Q: The target is the SAP domain-containing protein from Leuconostoc, possibly a single domain of it: MVRPEFNKSMRIKDFQSYYWYKTELQQICKKHSLPTTGTKAELTAYIVKLLAGVPVSKIEATRKIRRKGTLKAGSITPNTNILASGFSLNNEARAFFKAYYGLSQFSFKKSMAIKMRAIETTQDKKATVQDLIDLYDHPYENLVTNAEEQTYQ

The starting minibinder is: SNVVSDEKIRRLLEKALEENPGMSYTSIVLQVVEYMEENLGVKYDTDEDFSRALQAAYRIIDEL

Here is the predicted structure of the unmutated complex.
């Protein structure tokens, strides 16, 4: 299967008929000064607007707040601000917790994931990794979880 | 318990992102992990089971 190189004169129908990797979509967006972050569907939508003749200045990112670049485990501390840093419960965070607790294996608890969602939905700008450490260290999970569940339905 | 394939997780994430354009990746990932437990019979009997599902969803959403 031969796919032509992307160019600004492509028909939208032809562009949409090919499979594109996310990295390729990002490269196209970068070359044409379009937003480079987002899902494949979002990046594709920006390119489709470009091909439809929408001025680049009118093609704005769908998600205004993006996850920042991936934090490395070595840069994470208990004082790391969750919202400001773009902290998430990914492999780098898992590596941090392994090192913090001196464990060969670390598994996130549901309470930690629920807390992350609560931090984001309430926009708790004060929340730090210490808040997750506190949840992990304390066997009060049922009491805290019940209160949070009642608050959010 | 049935194991949910990466392809099924991908489709769930794509649908959740499409239906919730303003929702963060963190919230999308957790919603899909919860959906799998609640609706697809996935069991998170241990923290490791839960953590493995969460990590798979984070890895896959980065590819979308």
């Amino acid at each position: 299967m031969v796919r032509p190189e992307f160019n600004k004169s492509m028909r939208i129908k032809d562009f949409q008929s090919y499979y594109w990797y996310k990295t390729e979509l990002q490269q196209i967006c970068k070359k044409h000064s379009l937003p480079t972050t987002g899902t494949k569907a979002e990046l594709t939508a920006y390119i489709v607007k470009l091909l439809a003749g929408v001025p680049v200045s009118k093609i704005e990112a769908t998600r205004k707040i993006r996850r920042k670049g991936t934090l490395k485990a070595g840069s994470i501390t208990p004082n790391t601000n969750i919202l400001a840093s773009g902290f998430s419960l990914n492999n780098e965070a898992r590596a941090f917790f392994k090192a913090y607790y001196g464990l060969s294996q670390f598994s996130f608890k549901k309470s930690m994931a629920i807390k992350m969602r609560a931090i984001e939905t309430t926009q708790d700008k004060k929340a730090t990794v210490q808040d997750l450490i506190d949840l992990y260290d304390h066997p009060y999970e049922n009491l805290v979880t019940n209160a949070e569940e009642q608050t959010y339905q | 318990s049935n194991v949910v394939s990466d392809e099924k997780i991908r489709r769930l994430l794509e649908k959740a992102l499409e239906e919730n354009p303003g929702m963060s990746y963190t919230s999308i990932v957790l919603q899909v992990v919860e959906y799998m437990e609640e609706n697809l019979g996935v069991k998170y009997d241990t923290d490791e089971d839960f953590s493995r599902a969460l990590q798979a969803a984070y890895r896959i959403i980065d590819e979308l």

A: All structures and changes in binding here are computed, not measured.

Q: Taking the starting design as the baseline, is the predicted effect of the binder mutations M23→W/L30→Y/E34→Y on affinity positive, negative or null?

A: Strongly negative. In the baseline, M23's backbone hydrogen-bonds to target R63, L30 rests against target A113 and R117, and E34 forms a salt bridge with R117. The variant has no reliable pose. Lost charge pairing and crowding by the rings are both plausible causes.

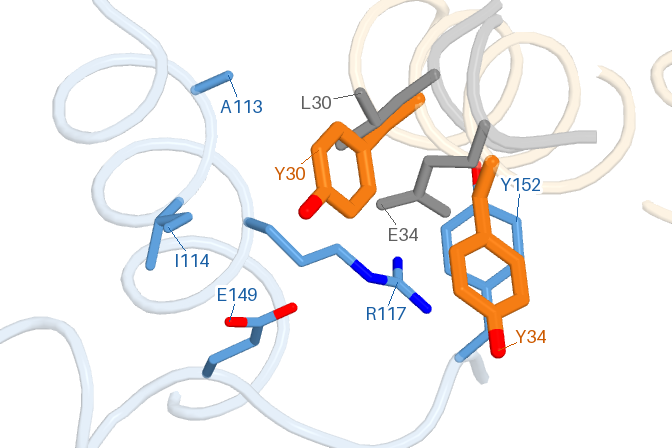
L30→Y/E34→Y near target A113, I114 and R117, with old side chains gray, new ones orange and target residues blue. Throughout, dashed lines are the polar contacts of just the one model drawn; the description keeps to bonds found in a majority of the models.

Q: Relative to the baseline, is Y44→N/E48→W predicted to be a tighter or a looser binder?

A: Looser. Y44 lies against target K110 and E48 grazes target S107, while neither replacement keeps a stable contact. Binder F50 and S51 also lose packing against target K109 and F108, which may outweigh a new backbone hydrogen bond from binder N20 to target R63.

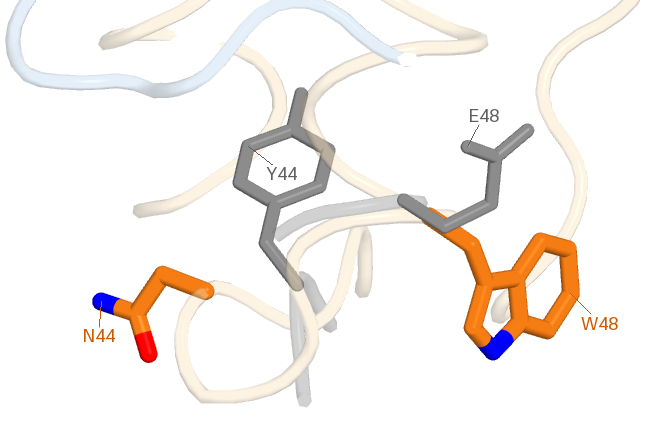
Y44→N/E48→W, with the old binder laid onto the new pose and no target residue close enough to draw.

Q: Does Y25→S/L54→M leave the target more firmly bound in the model?

A: No, less firmly. Y25 leans on target R66, and L54 on the hydrophobic target residues L89 and F108. The variant's placement is uncertain. Serine offers far less packing surface than tyrosine, but its effect cannot be separated from the methionine's.

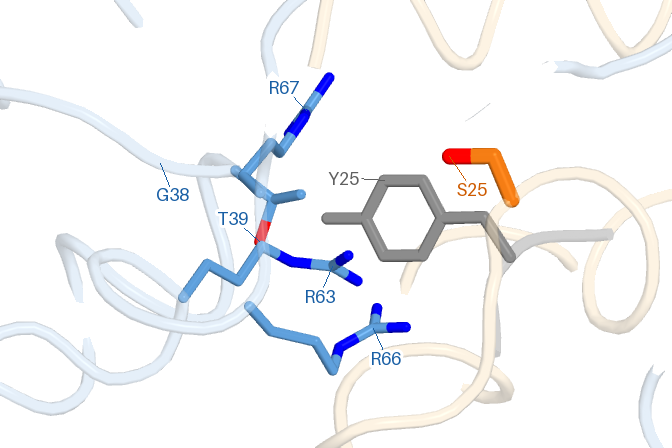
Y25→S near target T39, R63, R66 and R67.

Q: Would L17→R/D47→Q/S51→K be a predicted gain or loss for binding?

A: A large loss. L17 sits against target T39, D47 against target K109, and S51 against target S107 and F108, hydrogen-bonding to the F108 backbone. No dependable pose remains. The mutations make the binder more positive, which probably suits this lysine- and arginine-rich surface poorly.

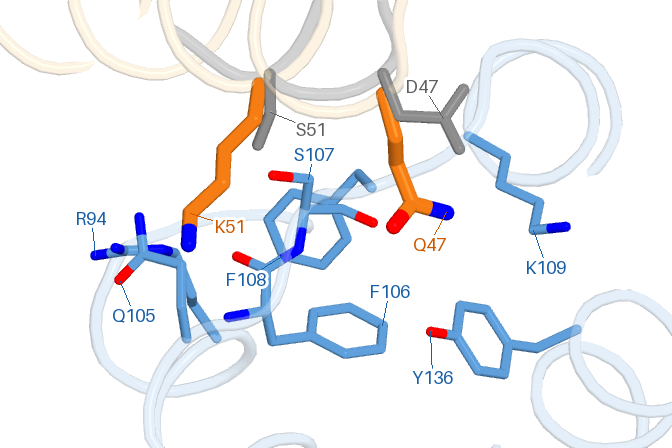
D47→Q/S51→K near target S107, F108 and K109, with the variant laid onto the earlier design's pose.

Q: What is the predicted effect of T26→D/L54→M/Y58→M on affinity?

A: Strongly positive, and this becomes the baseline. T26 touches target M116 and hydrogen-bonds to target E120; D26 instead hydrogen-bonds to target S88 and the L89 backbone. Both methionines make only light contact, M54 with target A113 and M58 with S88 and L89. A carboxylate is a good hydrogen-bond acceptor, so D26 may anchor this loop, although no variant isolates it.

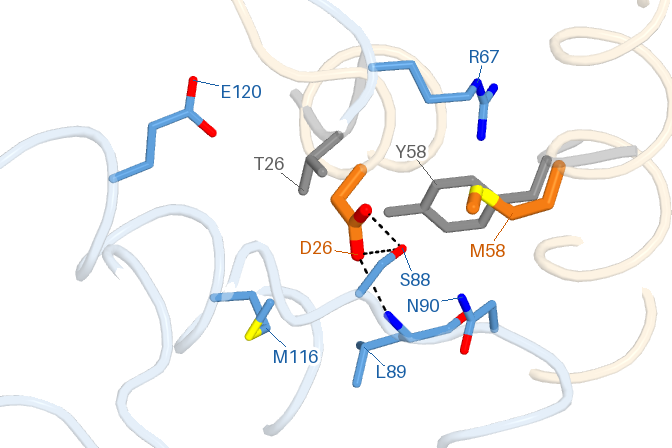
T26→D/Y58→M near target S88, L89, M116 and E120.

Q: Is P21→L/E34→S/S51→P expected to bind more tightly or more loosely than this baseline?

A: Much more loosely. Like proline, L21 only skims the target loop around K64. S34 loses the salt bridge to target R117, and P51, lacking both a hydroxyl and a backbone NH, loses the hydrogen bond to target F108. The binder shifts, bringing its R10 near the like-charged target K40.

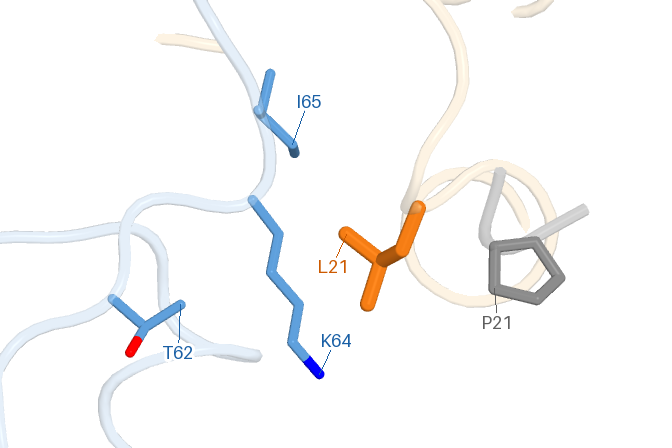
P21→L near target T62, K64 and I65.

Q: Does the model have L17→V/E37→R/E48→Y holding the target more firmly?

A: No, far less firmly. In the baseline, L17 contacts target T39, E37 pairs with target K110, and E48 brushes target S107. The variant cannot be placed reliably. Arginine at 37 would turn an attraction into a repulsion, a likely contributor.

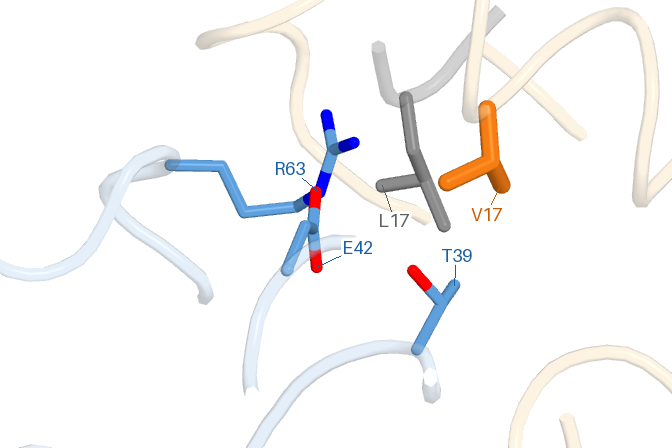
L17→V near target T39, E42 and R63.

Q: Would D26→E/E34→Y be a gain or a loss for predicted binding?

A: A large loss, with no trustworthy pose. Glutamate keeps D26's charge but may be too long for its hydrogen bonds to target S88 and L89, while tyrosine cannot replace E34's salt bridge to target R117. Either could be responsible.

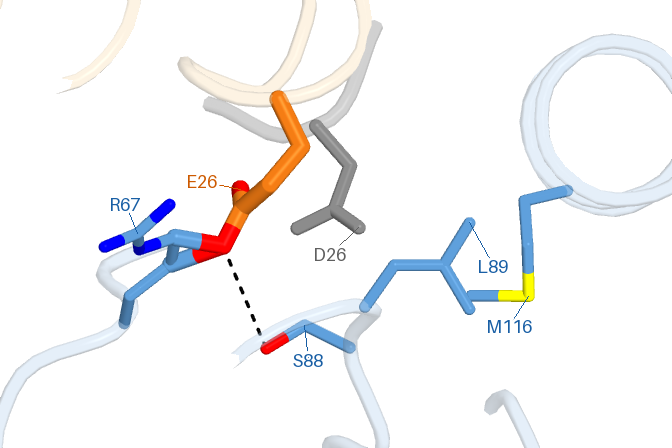
D26→E near target R67, S88, L89 and M116.

Q: Is the computed effect of D26→E/E34→P/M54→V positive, negative or null?

A: Strongly negative. E26 keeps the hydrogen bond to the target L89 backbone but loses the one to S88. P34 gives up the salt bridge to target R117, and V54 the light touch on target A113. Binder L30 also comes away from target I114 and R117, perhaps because proline distorts their shared helix.

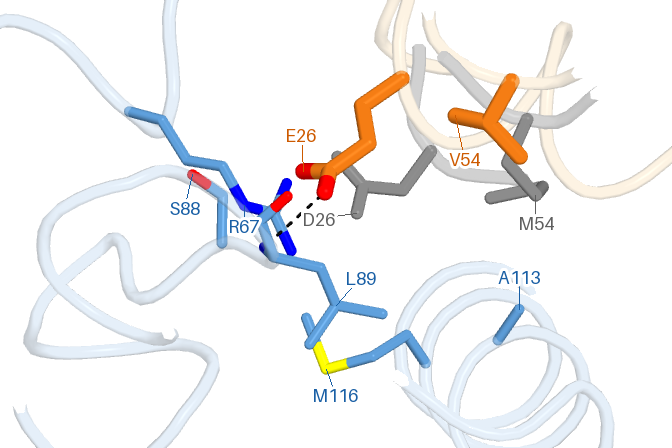
D26→E/M54→V near target S88, L89 and A113.

Q: Is M58→F a tighter or a looser binder in the prediction?

A: Neither; it roughly matches the baseline, which stays. Phenylalanine only grazes target S88 and L89, as methionine does, so the ring seems to add little. Elsewhere, binder Y25 gains a hydrogen bond to the target T39 backbone, while binder S51 loses its bond to target F108.

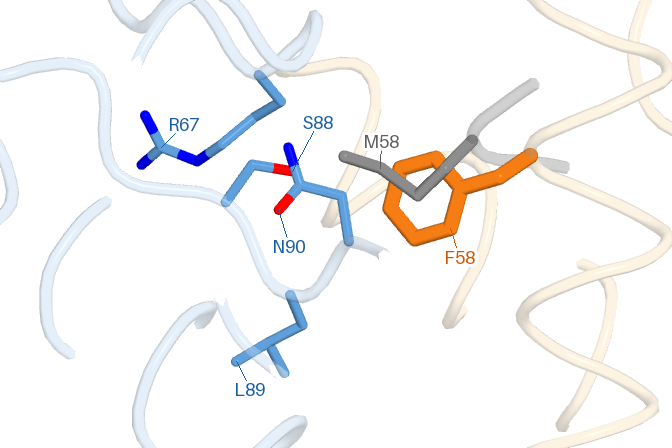
M58→F near target S88, L89 and N90.

Q: Is the target predicted to be held more firmly with E48→D?

A: No, about as firmly, so E48 stays. The shorter aspartate turns a glancing contact with target S107 into a hydrogen bond, but binder Q55 loses its packing on target R94. The two may offset each other.

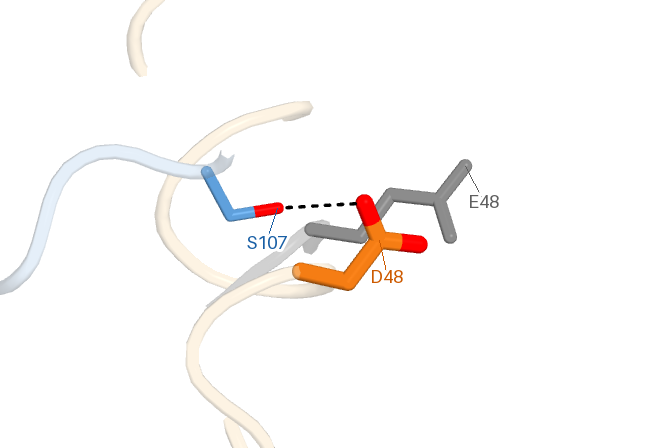
E48→D beside target S107.

Q: Would S27→E/Q31→M/E48→A be an expected gain or loss?

A: A large loss. S27 hydrogen-bonds to target E120, whereas E27 forms a salt bridge with target R117 but sits near E120's negative charge. M31 adds only a light touch on R117, and A48 leaves target S107. The pose shifts, and hydrogen bonds break between binder S24 and E120 and between binder D26 and target L89. The new salt bridge apparently cannot compensate.

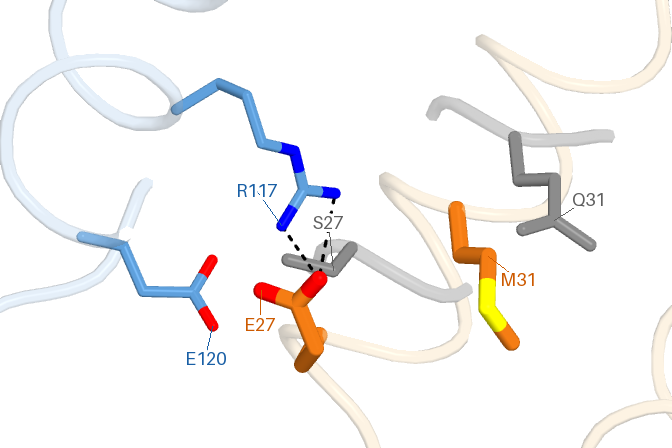
S27→E/Q31→M near target R117 and E120.

Q: Which way does D26→E/S27→R/E34→R move predicted affinity?

A: Sharply down, with no reliable pose. The mutations alter the hydrogen-bonding partners of target S88, L89 and E120, and the salt-bridge partner of target R117. Arginine at 27 could in principle pair with E120, but both new arginines would bring positive charge toward R117.

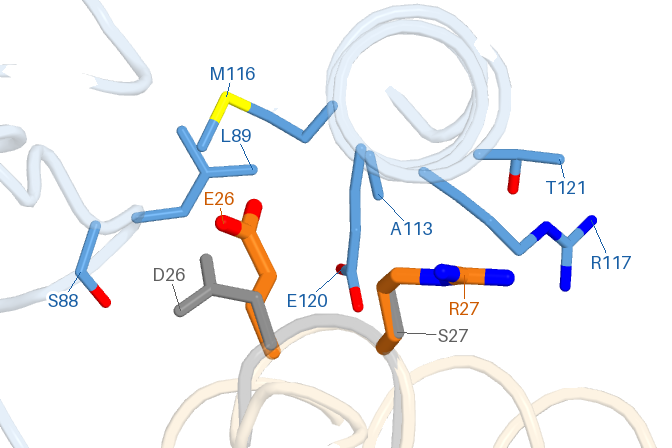
D26→E/S27→R near target S88, L89, R117 and E120, with the variant laid onto the earlier design's pose.

Q: Is M23→Y modelled as tighter or looser than the baseline?

A: Tighter, and it becomes the baseline. M23's backbone hydrogen bond to target R63 gives way to faint contacts between Y23 and target R63 and E120. Binder D47 also loses a salt bridge to target K109. The gain belongs to this mutation, but the contacts do not explain it.

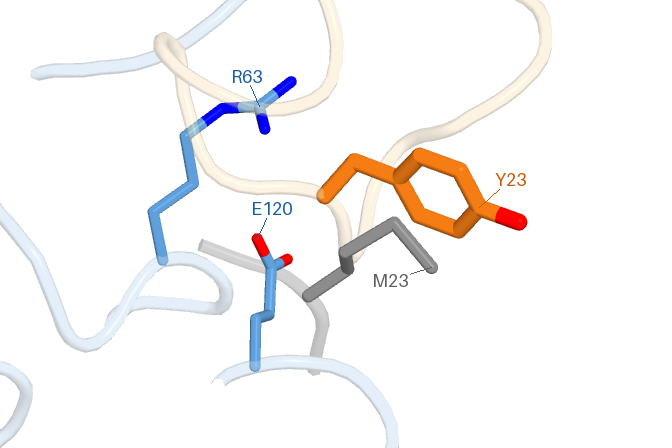
M23→Y near target R63 and E120.

Q: Does S1→Q/Q55→L/M58→Y give a firmer predicted hold on the target?

A: No, a much weaker one. Position 1 has no stable target contact either way. L55 packs against target N90, N91, R94 and F108 but loses Q55's hydrogen bond to R94. Y58 sits more fully on target L89 than methionine does, and binder D47 regains its salt bridge. Placing leucine among mostly polar neighbors may cost more than the added contact returns.

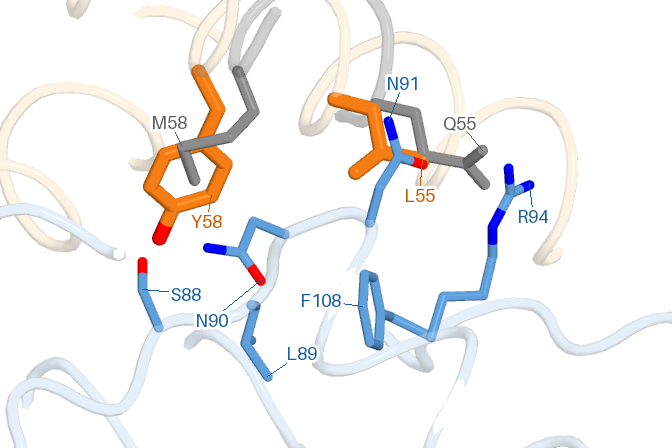
Q55→L/M58→Y near target L89, N90, N91, R94 and F108.

Q: Would M54→W/M58→Y be a computed gain or loss?

A: A gain, and it is the new baseline. M54 only brushes target L89 and A113; W54 packs against both and against F108, and hydrogen-bonds to the L89 backbone. Y58 goes from methionine's light touch to packing on target L89 and N90, though binder D26 loses its hydrogen bond to target S88. Tryptophan's broad ring and NH donor seem well suited here, but the credit goes to the pair.

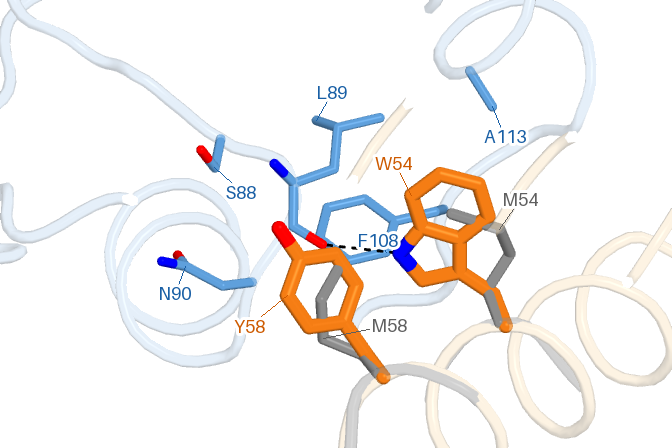
M54→W/M58→Y near target L89, N90, F108 and A113, with the old binder laid onto the new pose.

Q: Is the modelled effect of E48→A/W54→L positive, negative or null?

A: Strongly negative. A48 grazes target S107 much as glutamate does. L54 still meets target L89 and F108 but loses A113 and the backbone hydrogen bond. The binder shifts, moving its D26 away from target S88 and L89 toward the like-charged E120. This fits an anchoring role for tryptophan, although the earlier variant with E48→A also shifts.

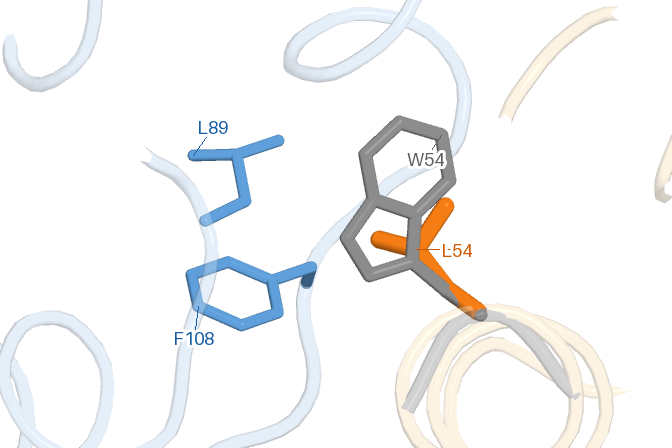
W54→L near target L89 and F108, with the old binder laid onto the new pose.

Q: Is E34→L/F50→Y predicted to bind more tightly or more loosely?

A: Much more loosely. L34 trades the salt bridge with target R117 for packing against target K110. Y50 keeps phenylalanine's contacts with target F108, K109 and K110 but loses A113, and binder D47 comes off K109. The missing charge, the added hydroxyl or both could be the cause.

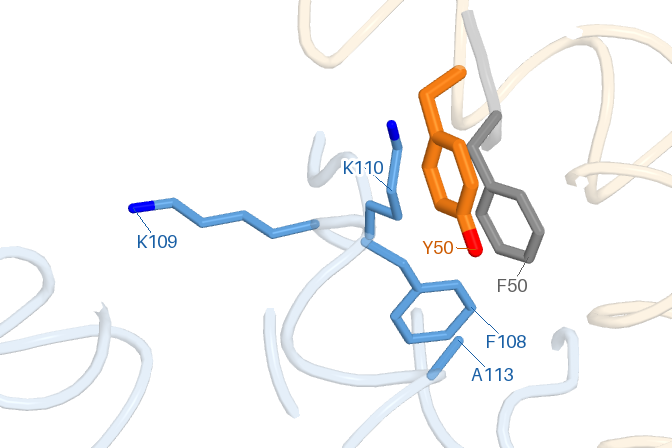
F50→Y near target F108, K109, K110 and A113.

Q: Which design is best overall?

A: The one carrying M23→Y/T26→D/L54→W, with position 58 back at its original tyrosine. It is predicted to bind far better than the start, with a confidently modelled interface: SNVVSDEKIRRLLEKALEENPGYSYDSIVLQVVEYMEENLGVKYDTDEDFSRAWQAAYRIIDEL

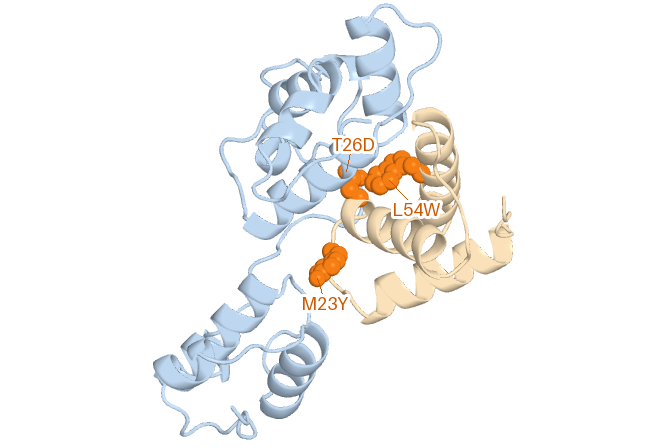
The final complex, with the target pale blue, the binder pale orange and side chains that differ from the start as orange spheres.

Q: What does this target want from a binder?

A: The predictions favor aromatic packing surrounded by well-matched polar groups. Binder F50, W54 and Y58 cover the target surface around L89, F108 and A113, with W54 also hydrogen-bonding to the L89 backbone, and binder L30 adds hydrophobic contact with target A113, I114 and R117. Tyrosine is favored at binder position 23, for unclear reasons, and binder Y25 rests on target R67.

Among the binder's polar positions, they favor a short acid at 26 for the target L89 backbone, serines at 24 and 27 for target E120, serine at 51 for the target F108 backbone, and glutamine at 55 for target R94. Glutamates at 34 and 37 pair with target R117 and K110.

They disfavor adding positive charge opposite the target's lysines and arginines, placing an acid beside target E120, putting proline in the binding helices, and trading polar partners for hydrophobic contact. Every variant that replaces binder E34 is predicted to bind far worse, but each carries other mutations, so this warning, like the others, is an inference from combined changes.